The target is a response regulator of the LytR/AlgR family, from the Terrabacteria group. The binding site lies mostly on its strands and the loops beside them, and the binder is a helical miniprotein of 73 residues.

Target sequence: MDVEIERIGEGEKELVLIRCRAVTDEVREIADFVKSRQGRLMGVLEGMQYEVPLPDVHYIESVDGRTFLYTKDQVFETPYRIYELENRLAGKQFLRISKSMLLNLMKVGSIRPAFNGRFVAVLRSGEEVIVSRSYVKGLKAALRGE

Starting binder: SSDFSKFSEEELKEIAAAVKELMEKNREEFKRRLGPNAETMFEFLENYEKMDAADLYAFLMQFELRMKRYFGV

Co-folded model of the target and the binder:
Amino acid sequence: MDVEIERIGEGEKELVLIRCRAVTDEVREIADFVKSRQGRLMGVLEGMQYEVPLPDVHYIESVDGRTFLYTKDQVFETPYRIYELENRLAGKQFLRISKSMLLNLMKVGSIRPAFNGRFVAVLRSGEEVIVSRSYVKGLKAALRGE
Amino acid sequence: SSDFSKFSEEELKEIAAAVKELMEKNREEFKRRLGPNAETMFEFLENYEKMDAADLYAFLMQFELRMKRYFGV
């Protein structure tokens, strides 16, 4: 099986395409390996444990030592502390935007100024989150690809 | 939107207390309208007394954004 890597332009979605004559066990193993590298976080909802895929997480919020994963339709509690998640998700398109929040940069549609040097990040879902003043520079740099 | 930066920590706590009372009196409506955000906001409001002015400011700004999105104000 040959491997080709193509650099794509901004605005194109990254994907792994497996061209095969049949879906063999080997093809399944390759696909499963790719999926496993996407990463997941353990989350609890209504007493049940879930493996929450990172692409489903819009942002992460810490409230009084409890940490919450926000998806489109559900909020999961996770046993990880926000600083542990910041370290674990380093380089995975998550960025600290305040003392209490990590933001999935893949979900950001735009940003706009707010009072006192803060910004609002407008997510593609339409949800808006506050970016604290000391984090604005880092967010702007990350959105520019620096 | 409101400019909370001109309020003292004590004034911000008074505003947070009023927000807490409003949300508690209308708990089911807030759960229905805010969806997944409601739980963390209720949790925050249980602890506002322990927060400094910066944390209160951030919470109240976030509360206003959620009110605007989900209640259309």
């Amino acid at each position: 099986m040959d491997v080709e890597i193509e650099r794509i332009g901004e605005g194109e979605k990254e994907l792994v395409l497996i061209r095969c004559r049949a879906v063999t066990d080997e093809v399944r193993e390759i696909a499963d390996f790719v999926k496993s590298r996407q990463g997941r976080l353990m989350g609890v909802l209504e007493g049940m444990q879930y493996e929450v895929p990172l692409p489903d997480v819009h942002y992460i919020e810490s409230v009084d030592g409890r940490t919450f994963l926000y998806t489109k339709d559900q909020v999961f509690e996770t046993p990880y502390r926000i600083y542990e998640l910041e370290n674990r998700l380093a380089g995975k398109q998550f960025l600290r935007i305040s003392k209490s929040m990590l933001l999935n940069l893949m979900k950001v549609g735009s940003i706009r100024p707010a009072f006192n040097g803060r910004f609002v990040a407008v997510l593609r879902s339409g949800e808006e989150v506050i970016v604290s003043r000391s984090y604005v520079k880092g967010l702007k740099a990350a959105l520019r690809g620096e | 939107s409101s400019d909370f930066s001109k309020f003292s920590e004590e004034e911000l706590k008074e505003i947070a207390a009023a927000v807490k009372e409003l949300m508690e009196k209308n708990r089911e409506e807030f759960k229905r309208r805010l969806g997944p955000n409601a739980e963390t906001m209720f949790e925050f409001l249980e602890n506002y007394e322990k927060m400094d002015a910066a944390d209160l400011y951030a919470f109240l700004m976030q509360f206003e954004l959620r009110m605007k999105r989900y209640f259309g104000v």

Every structure and outcome here is computed, and nothing is measured. Each mutant is compared with the reference, the best design so far, which at first is the starting binder.

Q: Binder Asp55, in helix 4, forms a salt bridge with target Lys99. Assume D55W is introduced. Is binding predicted to drop?

A: Yes, it is predicted to drop, and the mutant cannot be placed reliably on the target. A bulky, neutral ring presumably cannot stand in for the carboxylate that pairs with the lysine.

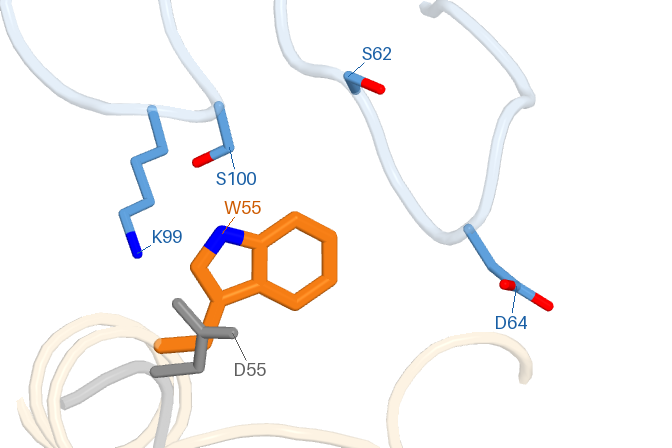
D55W beside target Asp64 and Lys99, with the old side chain gray, the new one orange and target residues blue. Here and below, any dashes link polar atoms that lie close in one sampled model; the text follows the consensus of the predictions, so the two can differ.

Q: Binder Glu43, in helix 3, touches target Val63 and pairs with target Arg66, close to the like-charged Asp64. Binder Tyr57, in helix 4, hydrogen-bonds to target Asn116 and rests against Arg118. Does E43L/Y57E strengthen or weaken the complex?

A: It is predicted to strengthen it greatly, and this mutant becomes the reference. Leu43 lies against target Val63, Arg66 and Phe68, while Glu57 keeps the hydrogen bond and adds a salt bridge to target Arg118. Binder Asn37 loses contact with target Tyr70. Less repulsion, more nonpolar contact and the new charge pair may all help, but neither edit is tested alone.

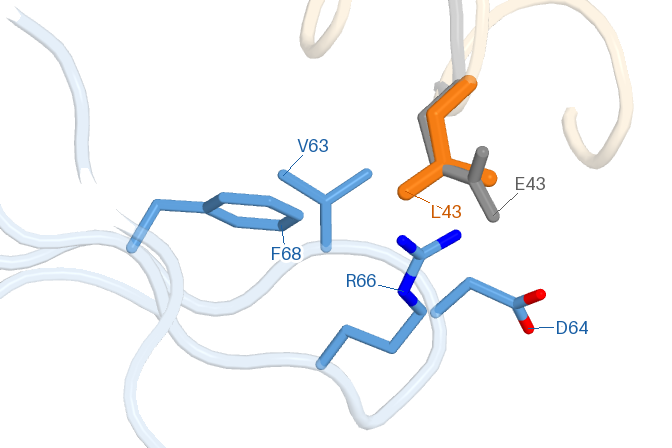
E43L with target Val63, Asp64, Arg66 and Phe68.

Q: Binder Thr40, in helix 3, sits against target Phe68 and Tyr70, hydrogen-bonding to the latter. Binder Leu65, in helix 4, covers target Val120, Glu128 and Ile130. Is binding gained or reduced with T40L/L65K?

A: Predicted binding is sharply reduced, with no dependable bound arrangement. Removing a hydroxyl and placing a charge on a largely nonpolar patch could both be costly.

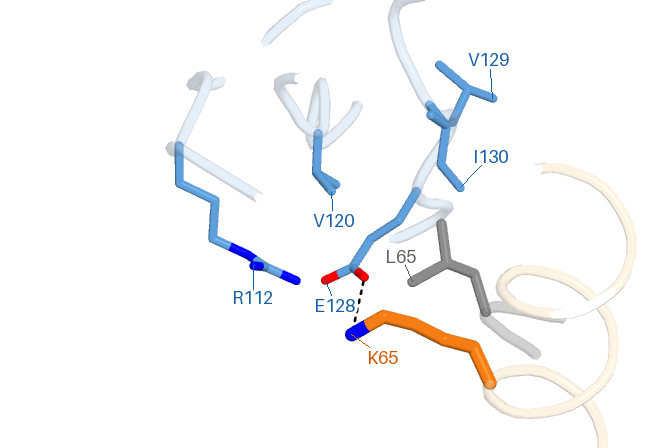
L65K with target Val120, Glu128 and Ile130.

Q: In helix 4, binder Arg66 hydrogen-bonds to target Tyr59 and pairs with Glu61, while binder Tyr70 only grazes target Glu127. Would R66I/Y70H make the binder better?

A: Probably not; it looks far worse, and its placement is uncertain. Losing the arginine's polar contacts is a plausible cause, though the histidine may contribute.

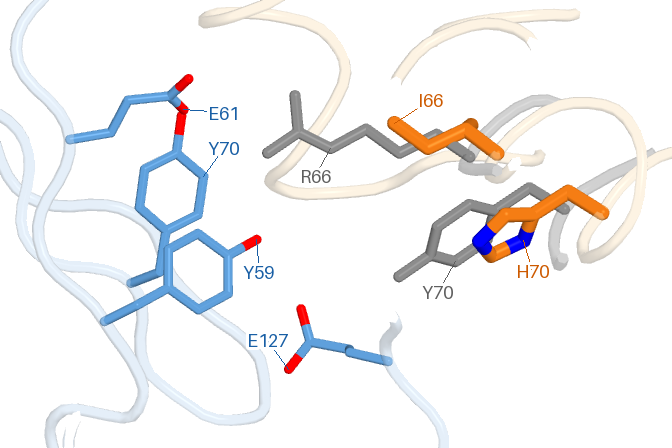
R66I/Y70H with target Tyr59, Glu61, Tyr70 and Glu127.

Q: Binder Asp3, in the N-terminal loop, leans on target Phe115. Assume D3R is introduced. Is binding predicted to drop?

A: Yes, it is predicted to drop. Arg3 finds no lasting partner, binder Ser2 takes over the contact with Phe115, and binder Ser5 no longer rests on target Asn116. The longer side chain may shift the loop.

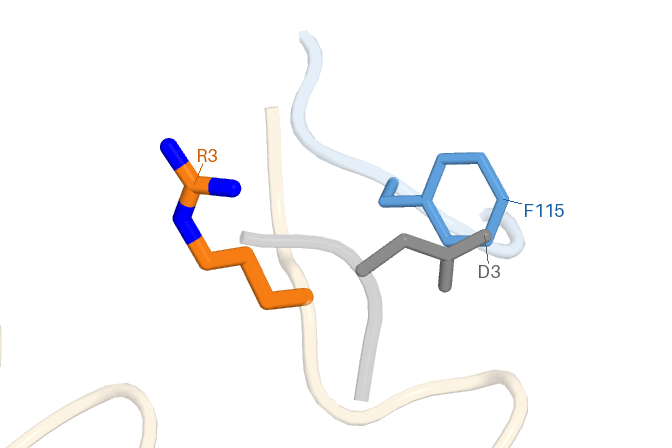
D3R beside target Phe115.

Q: Binder Thr40 touches target Phe68 and hydrogen-bonds to target Tyr70. Does T40D strengthen or weaken the complex?

A: It weakens the modelled complex greatly. Asp40 keeps these contacts, but binder Arg66 switches its salt bridge from target Glu61 to Glu127. A carboxylate is probably costly here, shielded from water by aromatic rings and near an acidic residue.

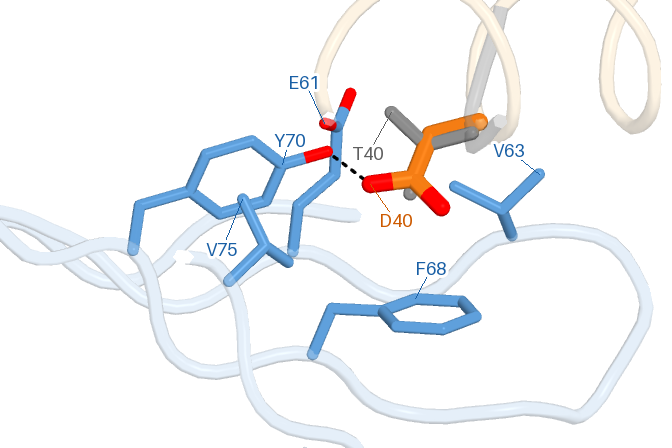
T40D with target Glu61, Phe68 and Tyr70.

Q: Isoleucine is branched like binder Thr40 but has no hydroxyl to offer target Tyr70. Is binding gained or reduced with T40I?

A: It is predicted to be reduced. Ile40 touches target Phe68, Tyr70 and now Val75, but the added contact apparently does not repay the lost hydrogen bond.

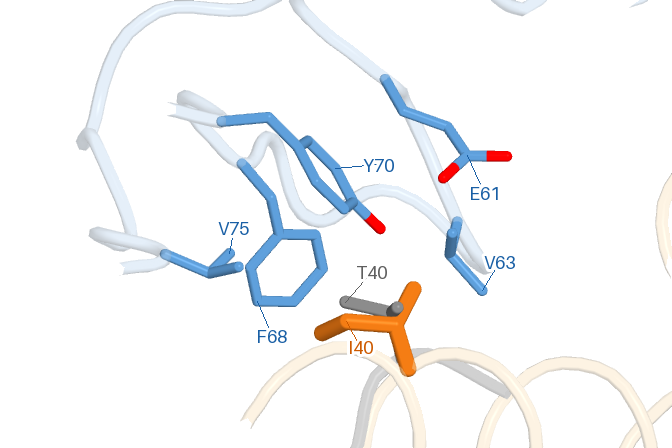
T40I with target Phe68, Tyr70 and Val75.

Q: Methionine offers a flexible, nonpolar chain where binder Asp3 meets target Phe115. Would D3M make the binder better?

A: Probably not; it looks worse. Met3 makes no stable contact, and binder Ser2 again meets the ring instead. Aspartate may help shape this loop in a way that methionine cannot.

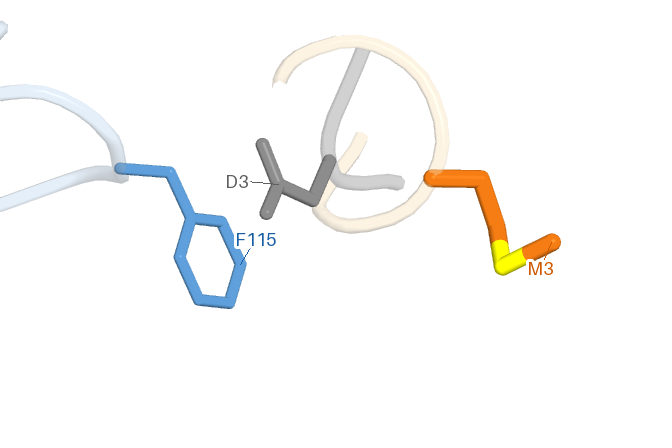
D3M beside target Phe115.

Q: Binder Leu65 lies across target Val120, Glu128 and Ile130. Assume L65D is introduced. Is binding predicted to drop?

A: Yes, it is predicted to drop steeply, and no convincing complex emerges. Aspartate probably leaves the nonpolar patch poorly covered while repelling target Glu128.

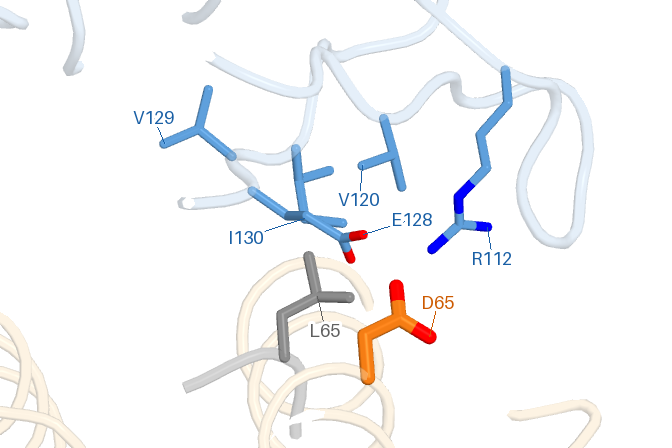
L65D with target Val120, Glu128 and Ile130.

Q: Binder Ala58, in helix 4, only just reaches target Arg118 and Ile130. Does A58I strengthen or weaken the complex?

A: It is predicted to strengthen it, and the edit joins the reference. Ile58 settles against both residues and target Ser132, probably filling space that alanine leaves empty.

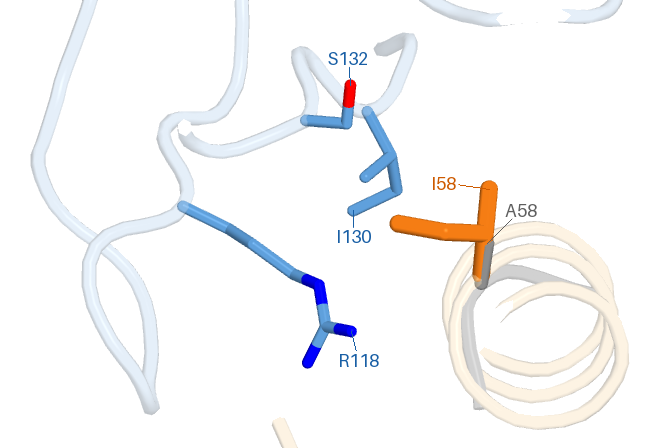
A58I with target Arg118, Ile130 and Ser132.

Q: With Ile58 in place, binder Thr40 still meets target Phe68 and Tyr70. Is binding gained or reduced with T40D in this setting?

A: Predicted binding is greatly reduced. Asp40 keeps the hydrogen bond to target Tyr70 but leaves Phe68 and sits near Glu61, which loses its salt bridge to binder Arg66. Repulsion between the two acids is a likely cause.

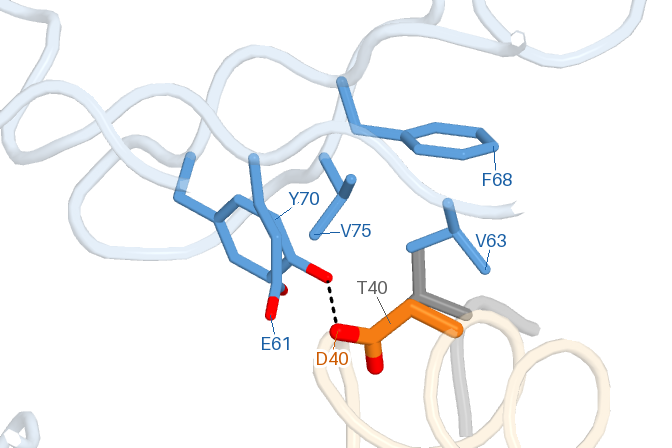
T40D with target Glu61, Val63, Phe68 and Tyr70.

Q: Binder Arg69, in helix 4, hydrogen-bonds to the backbone of target Ser125 and Gly126 and lies along Glu127. Would R69Q make the binder better?

A: Probably not; it looks about unchanged, so the reference keeps arginine. Gln69 retains only the hydrogen bond to Gly126. Contacts shift elsewhere, and a new salt bridge from binder Asp52 to target Lys99 may offset some of the loss.

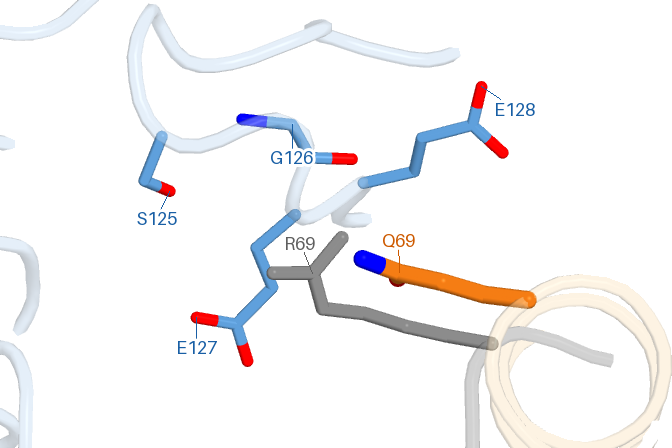
R69Q with target Ser125, Gly126 and Glu127.

Q: Binder Arg66 engages target Tyr59 and Glu61. Assume R66F is introduced. Is binding predicted to drop?

A: Yes, it is predicted to drop sharply, leaving no trustworthy bound structure. Phenylalanine can supply neither the hydrogen bond nor the salt bridge, which suggests that this position depends on polar contacts.

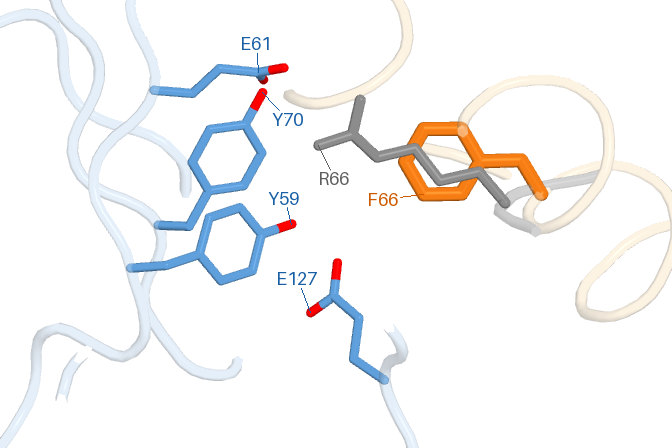
R66F laid onto the earlier design's pose, with target Tyr59, Glu61 and Glu127.

Q: Leucine resembles binder Asp3 in shape but brings no charge to the contact with target Phe115. Does D3L strengthen or weaken the complex?

A: It is predicted to weaken it. Leu3 has no consistent contact with the target, just like arginine and methionine here. The loop may prefer a short acidic residue, though the contacts do not show why.

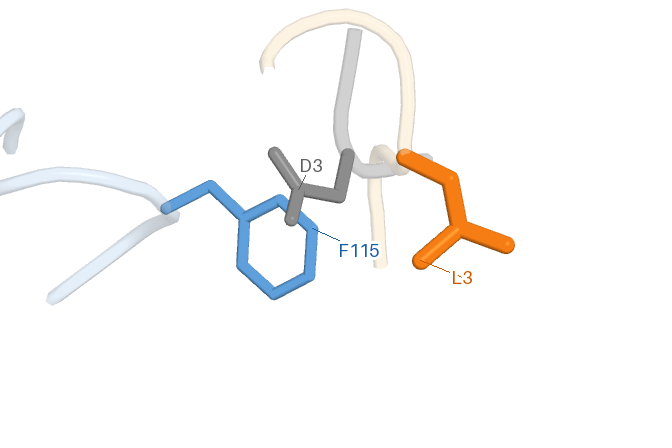
D3L beside target Phe115.

Q: Binder Met51, in the loop between helices 3 and 4, has no regular partner on the target. Is binding gained or reduced with M51K?

A: Binding is predicted to be gained, and this mutant becomes the reference. Lys51 forms a salt bridge with target Asp64. Binder Asp52 and Arg66 also pair with target Lys99 and Glu127, respectively, while binder Glu39 loses its bridge to target Arg66. The gain probably comes from giving an idle position a complementary charge.

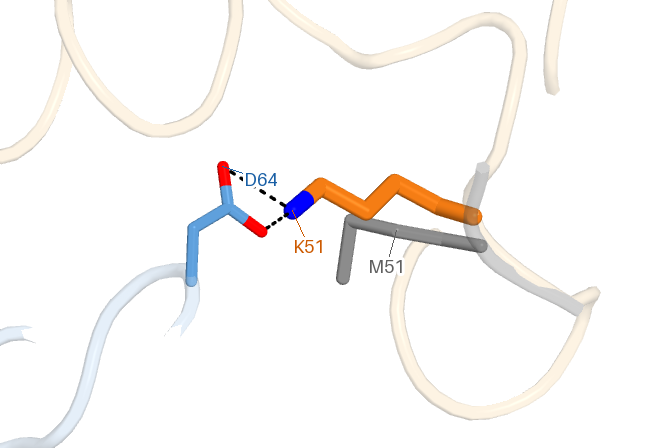
M51K beside target Asp64.

Q: Binder Ala54, in helix 4, brushes target Arg118. Would A54E make the binder better?

A: Probably not; it looks about the same, and the edit is not kept. Glu54 does form a salt bridge with target Arg118, but binder Glu57 already pairs with that residue, so a second acid may add little.

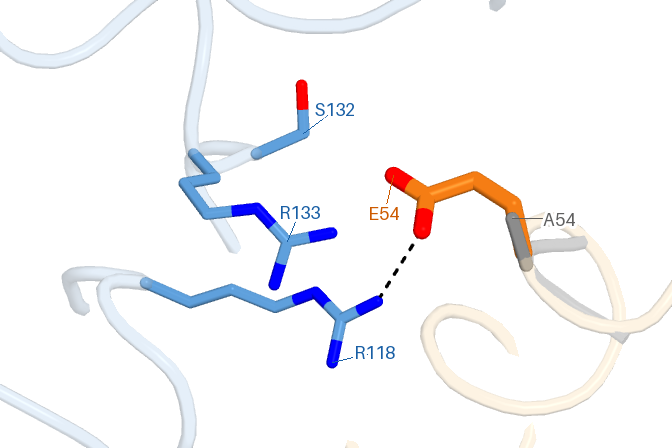
A54E with target Arg118, Ser132 and Arg133.

The best design overall carries E43L/M51K/Y57E/A58I. It is predicted to bind far better than the starting binder, and its interface is modelled with confidence.

Final binder: SSDFSKFSEEELKEIAAAVKELMEKNREEFKRRLGPNAETMFLFLENYEKKDAADLEIFLMQFELRMKRYFGV

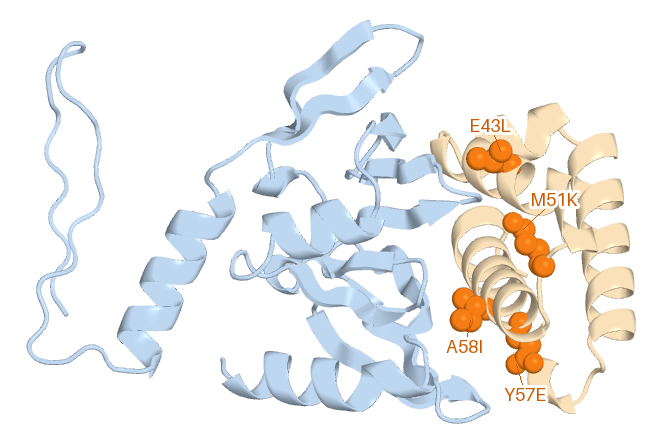
The whole final complex, with the target pale blue, the binder pale orange and side chains that differ from the start as orange spheres.

The predictions favor a binder that covers two nonpolar patches on this target. From helix 4, Ile58, Met61 and Leu65 gather around target Ile130. From helix 3, Leu43 meets target Val63 and Phe68, while the small, neutral Thr40 both fits against the aromatic rings and hydrogen-bonds to target Tyr70.

Around these patches, the predictions favor matched charges: binder Lys51 for target Asp64, binder Asp55 for target Lys99, binder Glu57 for target Arg118, and binder Arg66 for target Glu61 or Glu127, with a hydrogen bond to Tyr59. The benefit of Leu43 and Glu57 is shown only for the pair. Aspartate is the preferred residue among those tried at binder position 3, whereas position 69 tolerates glutamine and position 54 glutamate.

The changes to avoid in the binder are a charge at position 65, an acid or a purely nonpolar side chain at 40, and a hydrophobic replacement for Asp3, Asp55 or Arg66.